# An antibody Fv against a DUF4164 family protein

Target, a DUF4164 family protein from Gammaproteobacteria (possibly one domain of it): MSNDTLDKLREELDDLGERLKRERDELQVKLNLAKLEAREEWDEAEHKWEHFRAKAARVGREAGEASKEVGAAARLLAEEVKEAYRRIRRLL

Starting Fv: VH: EVQLVESGGGLVQPGGSLRLSCATSGYTYSNYDFHWMRQAPGKGLEWVAGINTFLGFPSHNQRFMDRFTISVDKSTSTAYMQMNSLRAEDTAVYYCARKDEYDPLTEPGDMYVWGQGTLVTVSS VL: DIQMTQSPSSLSASVGDRVTITCRASQDVDDFVNWYQQKPGKAPKLLIYYDDLLQSGVPSRFSGSGSGTDYTLTISSLQPEDFATYYCQQSNRKPYTFGQGTKVEIK

A model of the two together, with the target as the first chain:
Amino acid sequence: MSNDTLDKLREELDDLGERLKRERDELQVKLNLAKLEAREEWDEAEHKWEHFRAKAARVGREAGEASKEVGAAARLLAEEVKEAYRRIRRLL
Amino acid sequence: EVQLVESGGGLVQPGGSLRLSCATSGYTYSNYDFHWMRQAPGKGLEWVAGINTFLGFPSHNQRFMDRFTISVDKSTSTAYMQMNSLRAEDTAVYYCARKDEYDPLTEPGDMYVWGQGTLVTVSS
Amino acid sequence: DIQMTQSPSSLSASVGDRVTITCRASQDVDDFVNWYQQKPGKAPKLLIYYDDLLQSGVPSRFSGSGSGTDYTLTISSLQPEDFATYYCQQSNRKPYTFGQGTKVEIK
């Protein structure tokens, strides 16, 4: 993988992380009155969020096609985090 | 830069209670987790409890049968563990650890810091 | 609870040797594996988190690898300061659990 392609992947993942973090922060503010079910869903969402951050952090440590695979995994995890946050919003 | 200081350990008789504290110094983010681990003399590590400081959602290792309760004071960034009905087998060094989420814009990765521990001795 | 089984429980090696410690989880832990170093009388120190990410300030001779249930800590060239006990830990499901430890002795 070229350095230019890796830099572009890094920027994409940083932008996704930023947007997800803003949504995470908004949900945390609303969780003070949450039902037990929302708390349980939040724990699962946090697991997925941590996994996304771990995969995103691996990009740039791997060379070539390995970084491409890790980046694809991070994108999928970002979608899972988004879906987890949608489920939490329905419980609030 | 972030440092954790445990306190509240000491010698206690069986059936007694202790309250452990874990105080933070240094700059931190507002969203972080505290954990308590323990290590009996000559033994391995064991997770006891965890709590997120923003939401206040505790988790406890059910092995301890609700005898130990984690809590947090958000205003002072201090975690506590109330230990009741102590037994000789609870003798251990108790560590707190803190996981701060880095700002993903400026700091890749996580910060995970342990204190140096506080000794709890339960004996007659 | 997820059991973490480390092997070996102890080993002796010479400075410069490559050391490998393995950890097997009783079920898939989805890369949520940490590795710690603990020296006598000291608190544990995080080396590796999320399977293969190096904690800040940790020498690059330490590396992690694995997936699913099987995880490995490698020290590529053992140094005198690496005499310690090493623990793996899963953080995939509560209660979080540690391996029993691997004591590394330097000849």
């Amino acid at each position: 993988m070229s350095n230019d392609t890796l830099d572009k992947l890094r920027e994409e993942l940083d932008d996704l992380g930023e947007r997800l973090k803003r949504e995470r922060d908004e949900l945390q503010v609303k969780l003070n009155l949450a039902k037990l079910e929302a708390r349980e869903e939040w724990d699962e969402a946090e697991h997925k969020w941590e996994h996304f951050r771990a995969k995103a952090a691996r990009v740039g440590r791997e060379a070539g096609e390995a970084s491409k695979e890790v980046g694809a995994a991070a994108r999928l995890l970002a979608e899972e985090v988004k879906e987890a946050y949608r489920r939490i919003r329905r419980l609030l | 830069e972030v440092q954790l200081v445990e306190s509240g350990g000491g010698l206690v008789q069986p059936g007694g209670s202790l309250r452990l504290s874990c105080a933070t110094s240094g700059y931190t983010y507002s969203n972080y987790d505290f954990h308590w681990m323990r290590q009996a003399p000559g033994k391995g590590l064991e997770w006891v409890a965890g709590i997120n400081t923003f939401l206040g959602f505790p988790s406890h290792n059910q092995r301890f049968m609700d005898r130990f309760t984690i809590s947090v004071d958000k205003s002072t960034s201090t975690a506590y563990m109330q230990m009741n009905s102590l037994r000789a087998e609870d003798t251990a060094v108790y560590y707190c650890a803190r996981k701060d989420e880095y700002d993903p814009l400026t700091e890749p990765g996580d910060m995970y810091v342990w204190g140096q521990g506080t000794l709890v001795t339960v004996s007659s | 609870d997820i059991q973490m089984t480390q092997s070996p429980s102890s080993l002796s090696a010479s400075v410069g040797d490559r050391v490998t410690i393995t950890c097997r989880a009783s079920q898939d832990v989805d890369d949520f594996v940490n590795w710690y170093q603990q020296k006598p009388g000291k608190a544990p120190k995080l080396l590796i988190y999320y399977d293969d990410l190096l904690q800040s300030g940790v020498p690059s001779r330490f590396s992690g690898s694995g997936s699913g249930t099987d995880y490995t800590l490698t020290i590529s060239s053992l140094q005198p300061e690496d005499f310690a006990t090493y623990y793996c830990q899963q953080s995939n499901r509560k209660p979080y659990t540690f391996g029993q430890g691997t004591k590394v002795e330097i000849k």

The site is almost entirely helical and rich in charged residues. One stretch runs from R10 to V29, with L33 in a loop beyond it, and another runs from H47 to R61. All structures and effects described here are computed, and none rests on a binding measurement.

Binder residues carry the prefix VH or VL and are numbered sequentially along each chain; residues without a prefix belong to the target. Each candidate is compared with the parent sequence, the best design up to that point. The starting Fv has no reliably modelled binding mode.

## The heavy-chain loops and CDR-L2

Candidate 1, VH L55T + L105P, is predicted to strengthen binding and becomes the parent sequence. The Fv now settles into a defined position, with VH T55 in CDR-H2 grazing Q28 and W42. VH P105 in CDR-H3 makes no lasting contact, so direct interactions explain little. Proline may restrict the loop to a useful shape, but the two mutations cannot be separated.

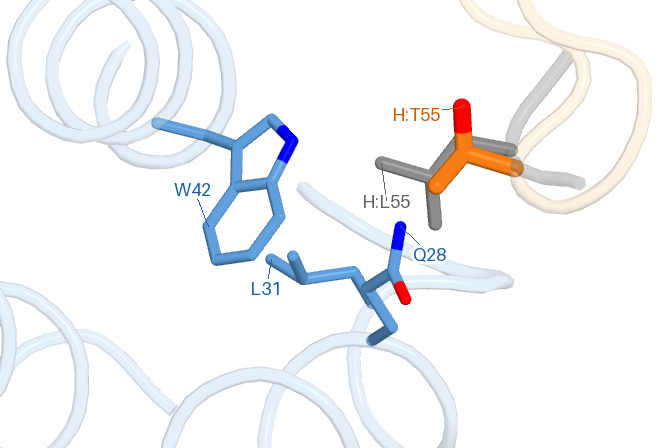
VH L55T near target Q28, L31 and W42, with the old side chain in gray, the new one in orange and target residues in blue. Throughout, dashed lines are the polar contacts of just the one model drawn; the description keeps to bonds found in a majority of the models.

With candidate 2, VL Y50D + L53D, predicted affinity falls sharply. In the parent, these CDR-L2 residues lie against the target: VL Y50 on A54 and R58, with a backbone hydrogen bond to R58, and VL L53 on R61. The mutant cannot be placed reliably. Although aspartate might seem suited to arginines, two short carboxylates remove nonpolar surface and probably crowd a loop that already holds VL D51 and D52.

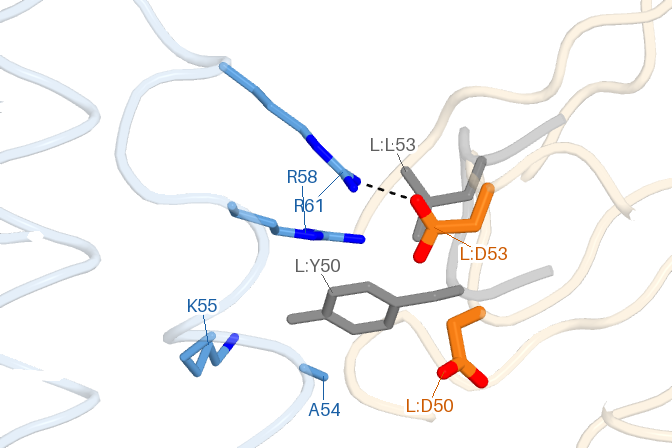
VL Y50D + L53D, with target A54, K55, R58 and R61.

Candidate 3, VL D52E, leaves predicted affinity essentially unchanged. The longer glutamate keeps the salt bridge to R58 and adds packing against it, but remains near the like charge of E62. VL Y50 also loses its backbone hydrogen bond to R58. Either acid appears to serve here, and the parent keeps aspartate.

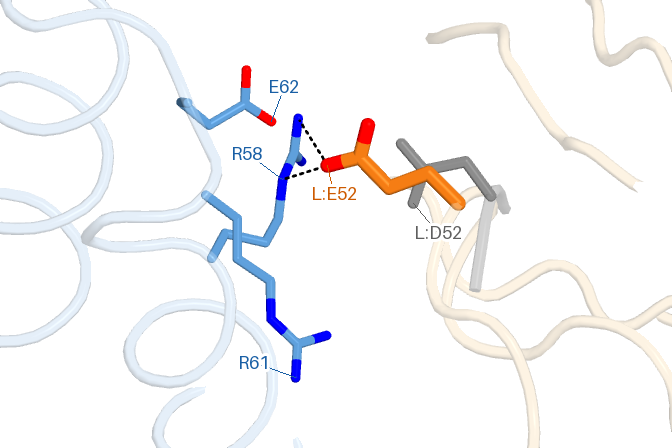
VL D52E beside target R58, R61 and E62.

## CDR-H3 and the surroundings of R53

For candidate 4, VH T106W + VL R93E, no real change in binding is predicted. VH T106 only brushes R53, whereas tryptophan spreads across D14, G17, E18 and R53. In CDR-L3, glutamate gives up the packing of VL R93 on H47. A gain and a loss may cancel, or both may matter little; neither mutation is retained.

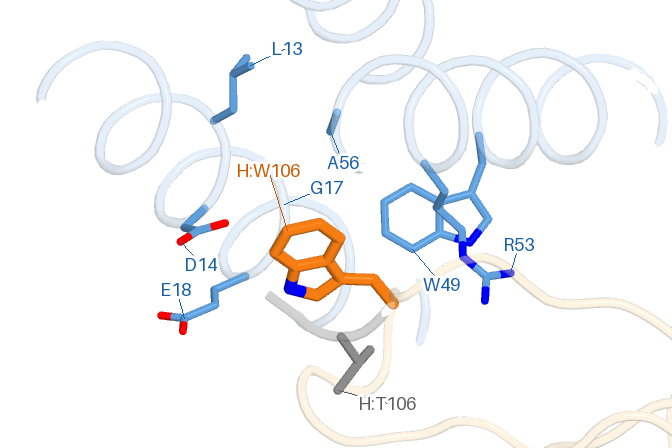
VH T106W among target D14, G17, E18 and R53, with the old binder overlaid on the new pose.

Candidate 5, VH Y102G, has about the same predicted affinity as the parent. Tyrosine and glycine both make only marginal contact with R53. Removing the whole ring has no apparent cost, which suggests that it contributes little in this arrangement.

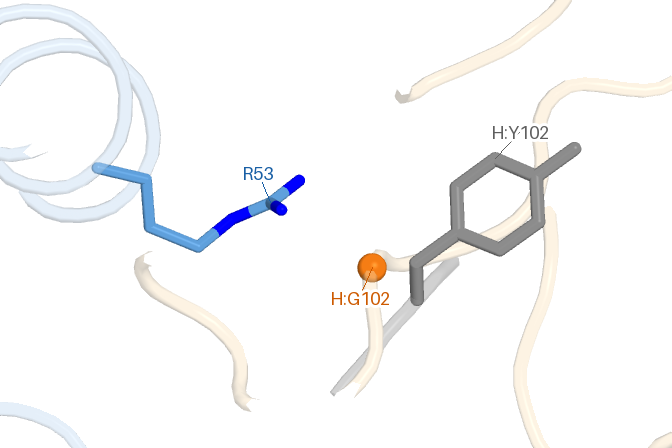
VH Y102G next to target R53.

Candidate 6, VH P104D, is predicted neither to strengthen nor to weaken binding. The proline has no persistent partner, while the aspartate variant forms a backbone hydrogen bond to R53 but no salt bridge. The backbone bond from VL Y50 to R58 disappears, so one polar contact may simply replace another. Proline stays.

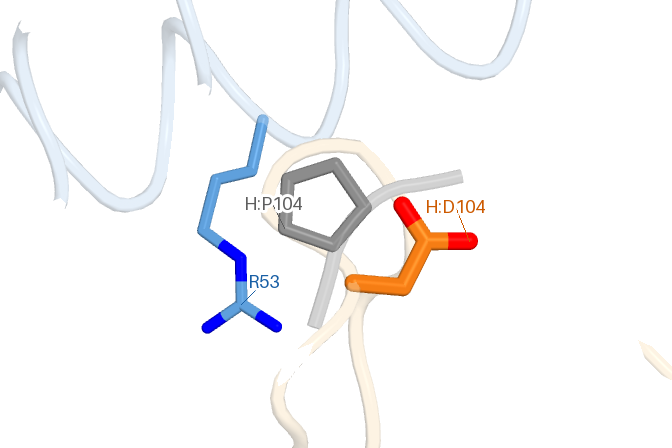
VH P104D and target R53.

In candidate 7, VH Y102V + VL L53Q, predicted affinity again holds level. VH V102 turns a glancing contact with R53 into a backbone hydrogen bond, while VL Q53 retains little of the leucine's packing on R61. Elsewhere, VL D31 comes to rest on R58 and VH P108 leaves A57. Close contact with R61 seems dispensable, and the parent stands.

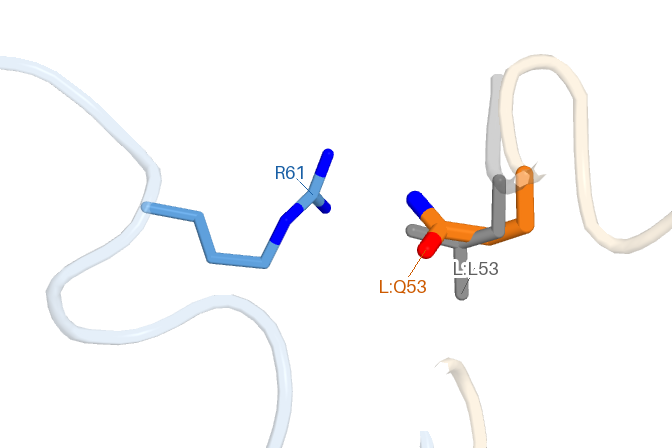
VL L53Q facing target R61.

## The light chain along H47 to R61

Candidate 8, VL F32Y + L53P, is predicted to weaken binding. In the parent, VL F32 of CDR-L1 packs on H51 and A54 and VL L53 on R61, but the mutant has no dependable pose. Proline could distort CDR-L2, or the added hydroxyl could fit poorly against the helix. The pair does not show which is responsible.

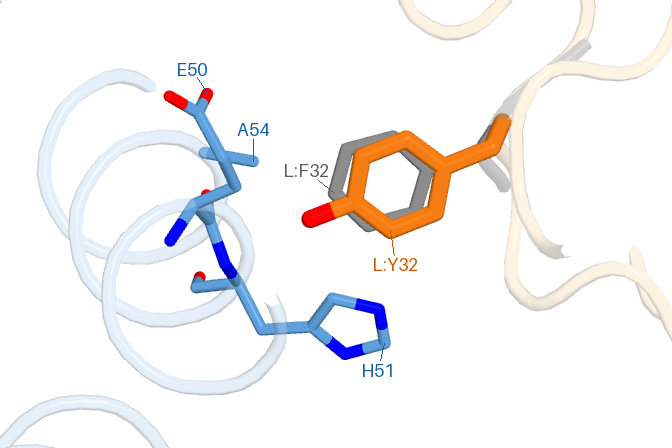
VL F32Y with target E50, H51 and A54.

Candidate 9, VH F54H + P104N + VL F32Q, makes little difference to predicted affinity. VH H54 loses the phenylalanine's packing on Q28, and VH N104, like the proline, finds no regular partner. VL Q32 leaves H51 and A54 to pack against H47 and hydrogen-bond to it. VH F57 gains contact with L33, and VL Y50 loses its backbone bond to R58. The set is not adopted, but it suggests that VL position 32 can accept a polar residue.

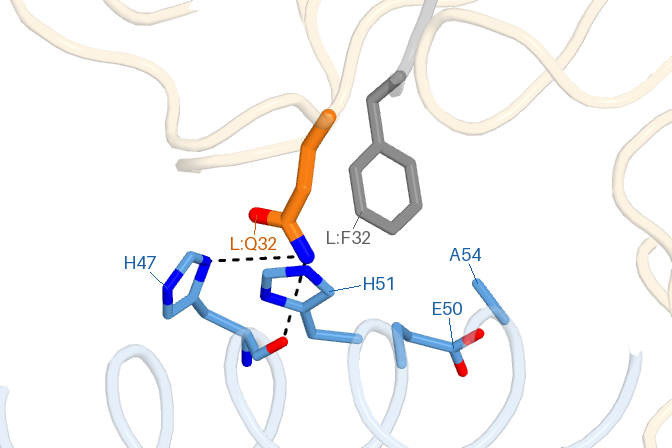
VL F32Q near target H47, E50, H51 and A54.

Predicted affinity falls with candidate 10, VL L53T + N92G + R93K. The parent's VL N92 makes a backbone hydrogen bond to H47 and a side-chain one to H51, while VL R93 packs on H47 and VL L53 on R61. No convincing complex is modelled for the mutant. Glycine removes a hydrogen-bonding side chain and may loosen CDR-L3, a plausible cause that these three simultaneous mutations cannot establish.

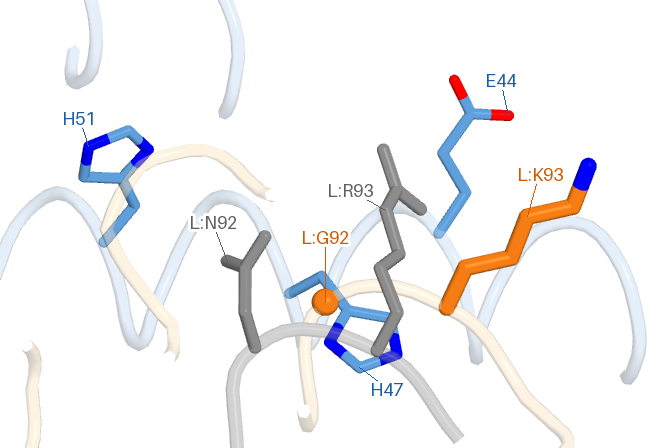
VL N92G + R93K, with target E44, H47 and H51.

Candidate 11, VL L53I + R93Q, is predicted to bind about as well as the parent and is not kept. Isoleucine preserves the packing on R61, while glutamine drops the contact with H47. As in candidate 4, losing the arginine's packing brings no evident penalty.

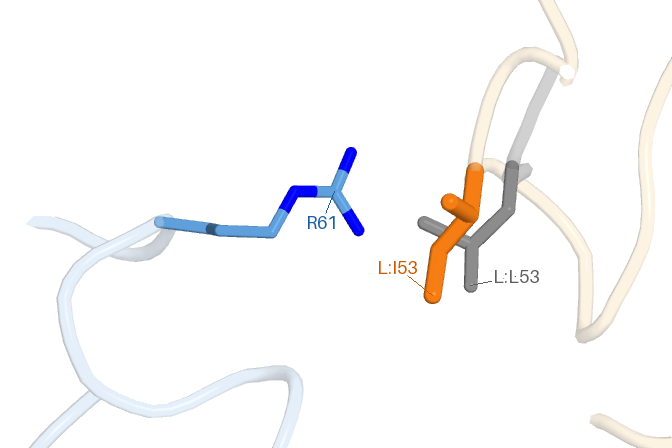
VL L53I against target R61.

With candidate 12, VL D51A, predicted affinity stays much the same. The aspartate forms a salt bridge with R58, and alanine has no stable contact. The bridge may be redundant because VL D31 and D52 also pair with R58 in the parent, which remains unchanged.

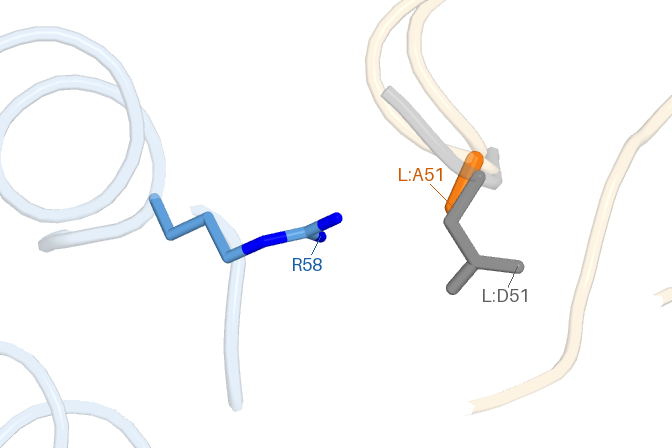
VL D51A beside target R58.

## The heavy chain around R24 and Q28

Candidate 13, VH T55Y + VL R93F, produces no clear shift in predicted binding. Where threonine grazes Q28 and W42, tyrosine packs on Q28, L31 and W42 and hydrogen-bonds to W42. VL F93 loses the contact with H47. Since other replacements of VL R93 are tolerated, the larger CDR-H2 footprint probably adds little, and threonine is retained.

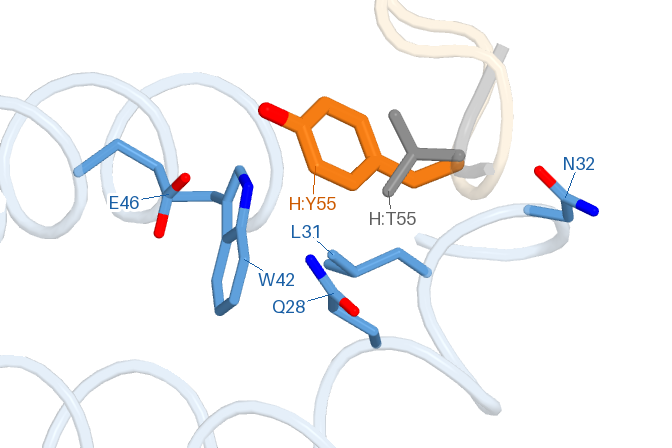
VH T55Y among target Q28, L31, N32, W42 and E46.

Candidate 14, VH N31D + P105V, lowers predicted affinity. In the parent, VH N31 of CDR-H1 only skims Q28 and VH P105 has no steady partner, yet the mutant loses its defined position. These contacts do not explain the result. A need for proline to shape CDR-H3 would agree with candidate 1, although the new charge at VH position 31 could equally be responsible.

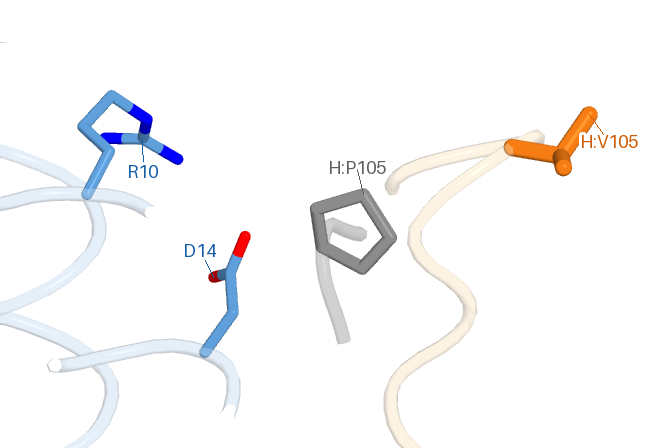
VH P105V near target R10 and D14, with the variant overlaid on the earlier design's pose.

With candidate 15, VH F57S + E101D + VL D30E, predicted affinity rises sharply, and this becomes the parent sequence. VH E101 pairs with R24 alone, whereas the shorter aspartate bridges both R24 and R53, despite lying near the acidic D25 and E50. VH S57 gives up the phenylalanine's packing on L31, R39 and W42 and only brushes L33 and R39. VL E30 keeps the hydrogen bond to H51 but loses packing there and a salt bridge to K55.

Contacts also change away from the mutations. VH F54 now packs on D25, VH P105 on D14 and VH T106 on R10, while R58 loses its salt bridges with VL D31 and D51 and its backbone bond with VL Y50. The Fv appears to reseat with CDR-H3 more fully engaged, although no single mutation can be credited.

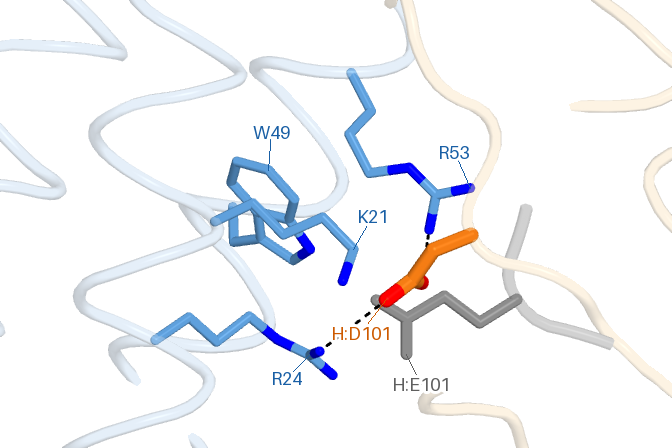
VH E101D among target K21, R24, W49 and R53.

## The light-chain loops at H47 and H51

Candidate 16, VL F32L + D52T + N92S, leaves predicted affinity close to that of the new parent. VL F32 covers H47, E50 and H51, but leucine reaches only E50, and VL T52 gives up the salt bridge to R58. VL S92 keeps a side-chain hydrogen bond to H47 and adds a backbone one. VL D31 forms salt bridges with K55 and R58 and VL E30 packs on H51, while VL Y50 leaves H51 and VL L53 leaves R58. These exchanges seem to balance, and none is carried forward.

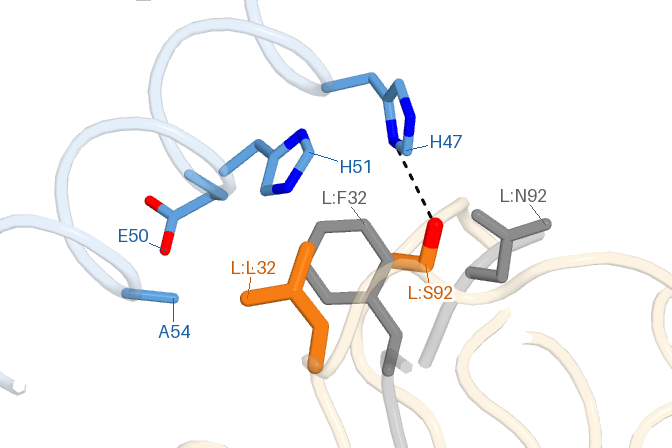
VL F32L + N92S, with target H47, E50, H51 and A54.

Candidate 17, VL N92Y, is predicted to strengthen binding and replaces the parent. Asparagine offers H47 a side-chain hydrogen bond, whereas tyrosine packs against the histidine and hydrogen-bonds to it through the backbone. Predicted affinity rises even though VL L53 loses its packing on R58 and R61. This single mutation isolates the effect, and aromatic contact is a likely reason, since the serine in candidate 16 also makes a backbone bond without an overall gain.

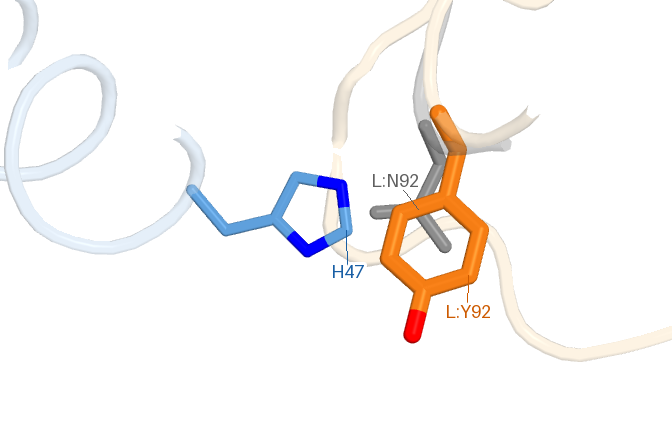
VL N92Y against target H47.

## The assembled interface

The best design is candidate 17, which carries VH L55T + F57S + E101D + L105P and VL D30E + N92Y. Its interface is modelled with confidence, and its predicted affinity is far above that of the starting Fv.

Final Fv: VH: EVQLVESGGGLVQPGGSLRLSCATSGYTYSNYDFHWMRQAPGKGLEWVAGINTFTGSPSHNQRFMDRFTISVDKSTSTAYMQMNSLRAEDTAVYYCARKDDYDPPTEPGDMYVWGQGTLVTVSS VL: DIQMTQSPSSLSASVGDRVTITCRASQDVEDFVNWYQQKPGKAPKLLIYYDDLLQSGVPSRFSGSGSGTDYTLTISSLQPEDFATYYCQQSYRKPYTFGQGTKVEIK

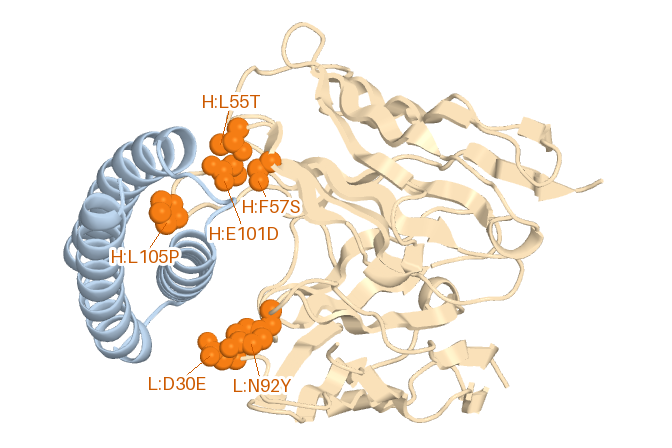
The whole final complex, with the target in pale blue, the binder in pale orange and the side chains that differ from the start as orange spheres.

On the heavy chain, the predictions favor a CDR-H3 that touches both helical stretches. VH P105 packs on D14, G17 and F52 and forms a backbone hydrogen bond with A57, on which VH P108 also rests. VH T106 lies against R10, L13 and A56 and hydrogen-bonds to D14, and VH Y102 packs on K21. Complementary charges flank these contacts: VH D101 pairs with R24 and makes a backbone bond to R53, while VH K99 pairs with E50. Around D25, Q28 and V29, VH N31 supplies hydrogen bonds and VH F54 and T55 supply packing. The favored design has small polar residues at VH positions 55 and 57, though both arrive with other mutations.

On the light chain, the predictions favor aromatic side chains against the histidines: VL Y92 on H47, VL F32 across H47, E50 and H51, and VL Y50 on H51 and A54. Tyrosine at VL position 92 has the most direct support, while VL position 32 also tolerates glutamine or leucine in combination. VL E30 hydrogen-bonds to H51, VL L53 covers A54 and A57, and a single acid, VL D52, suffices for R58.

The combinations to avoid are those predicted to weaken binding: above all VL Y50D + L53D, and also VL F32Y + L53P, VL L53T + N92G + R93K and VH N31D + P105V. Together they suggest preserving nonpolar surface in CDR-L2 and treating backbone-altering mutations with caution. Extra bulk at VH positions 55 and 106 adds contacts without a predicted benefit in the combinations tried.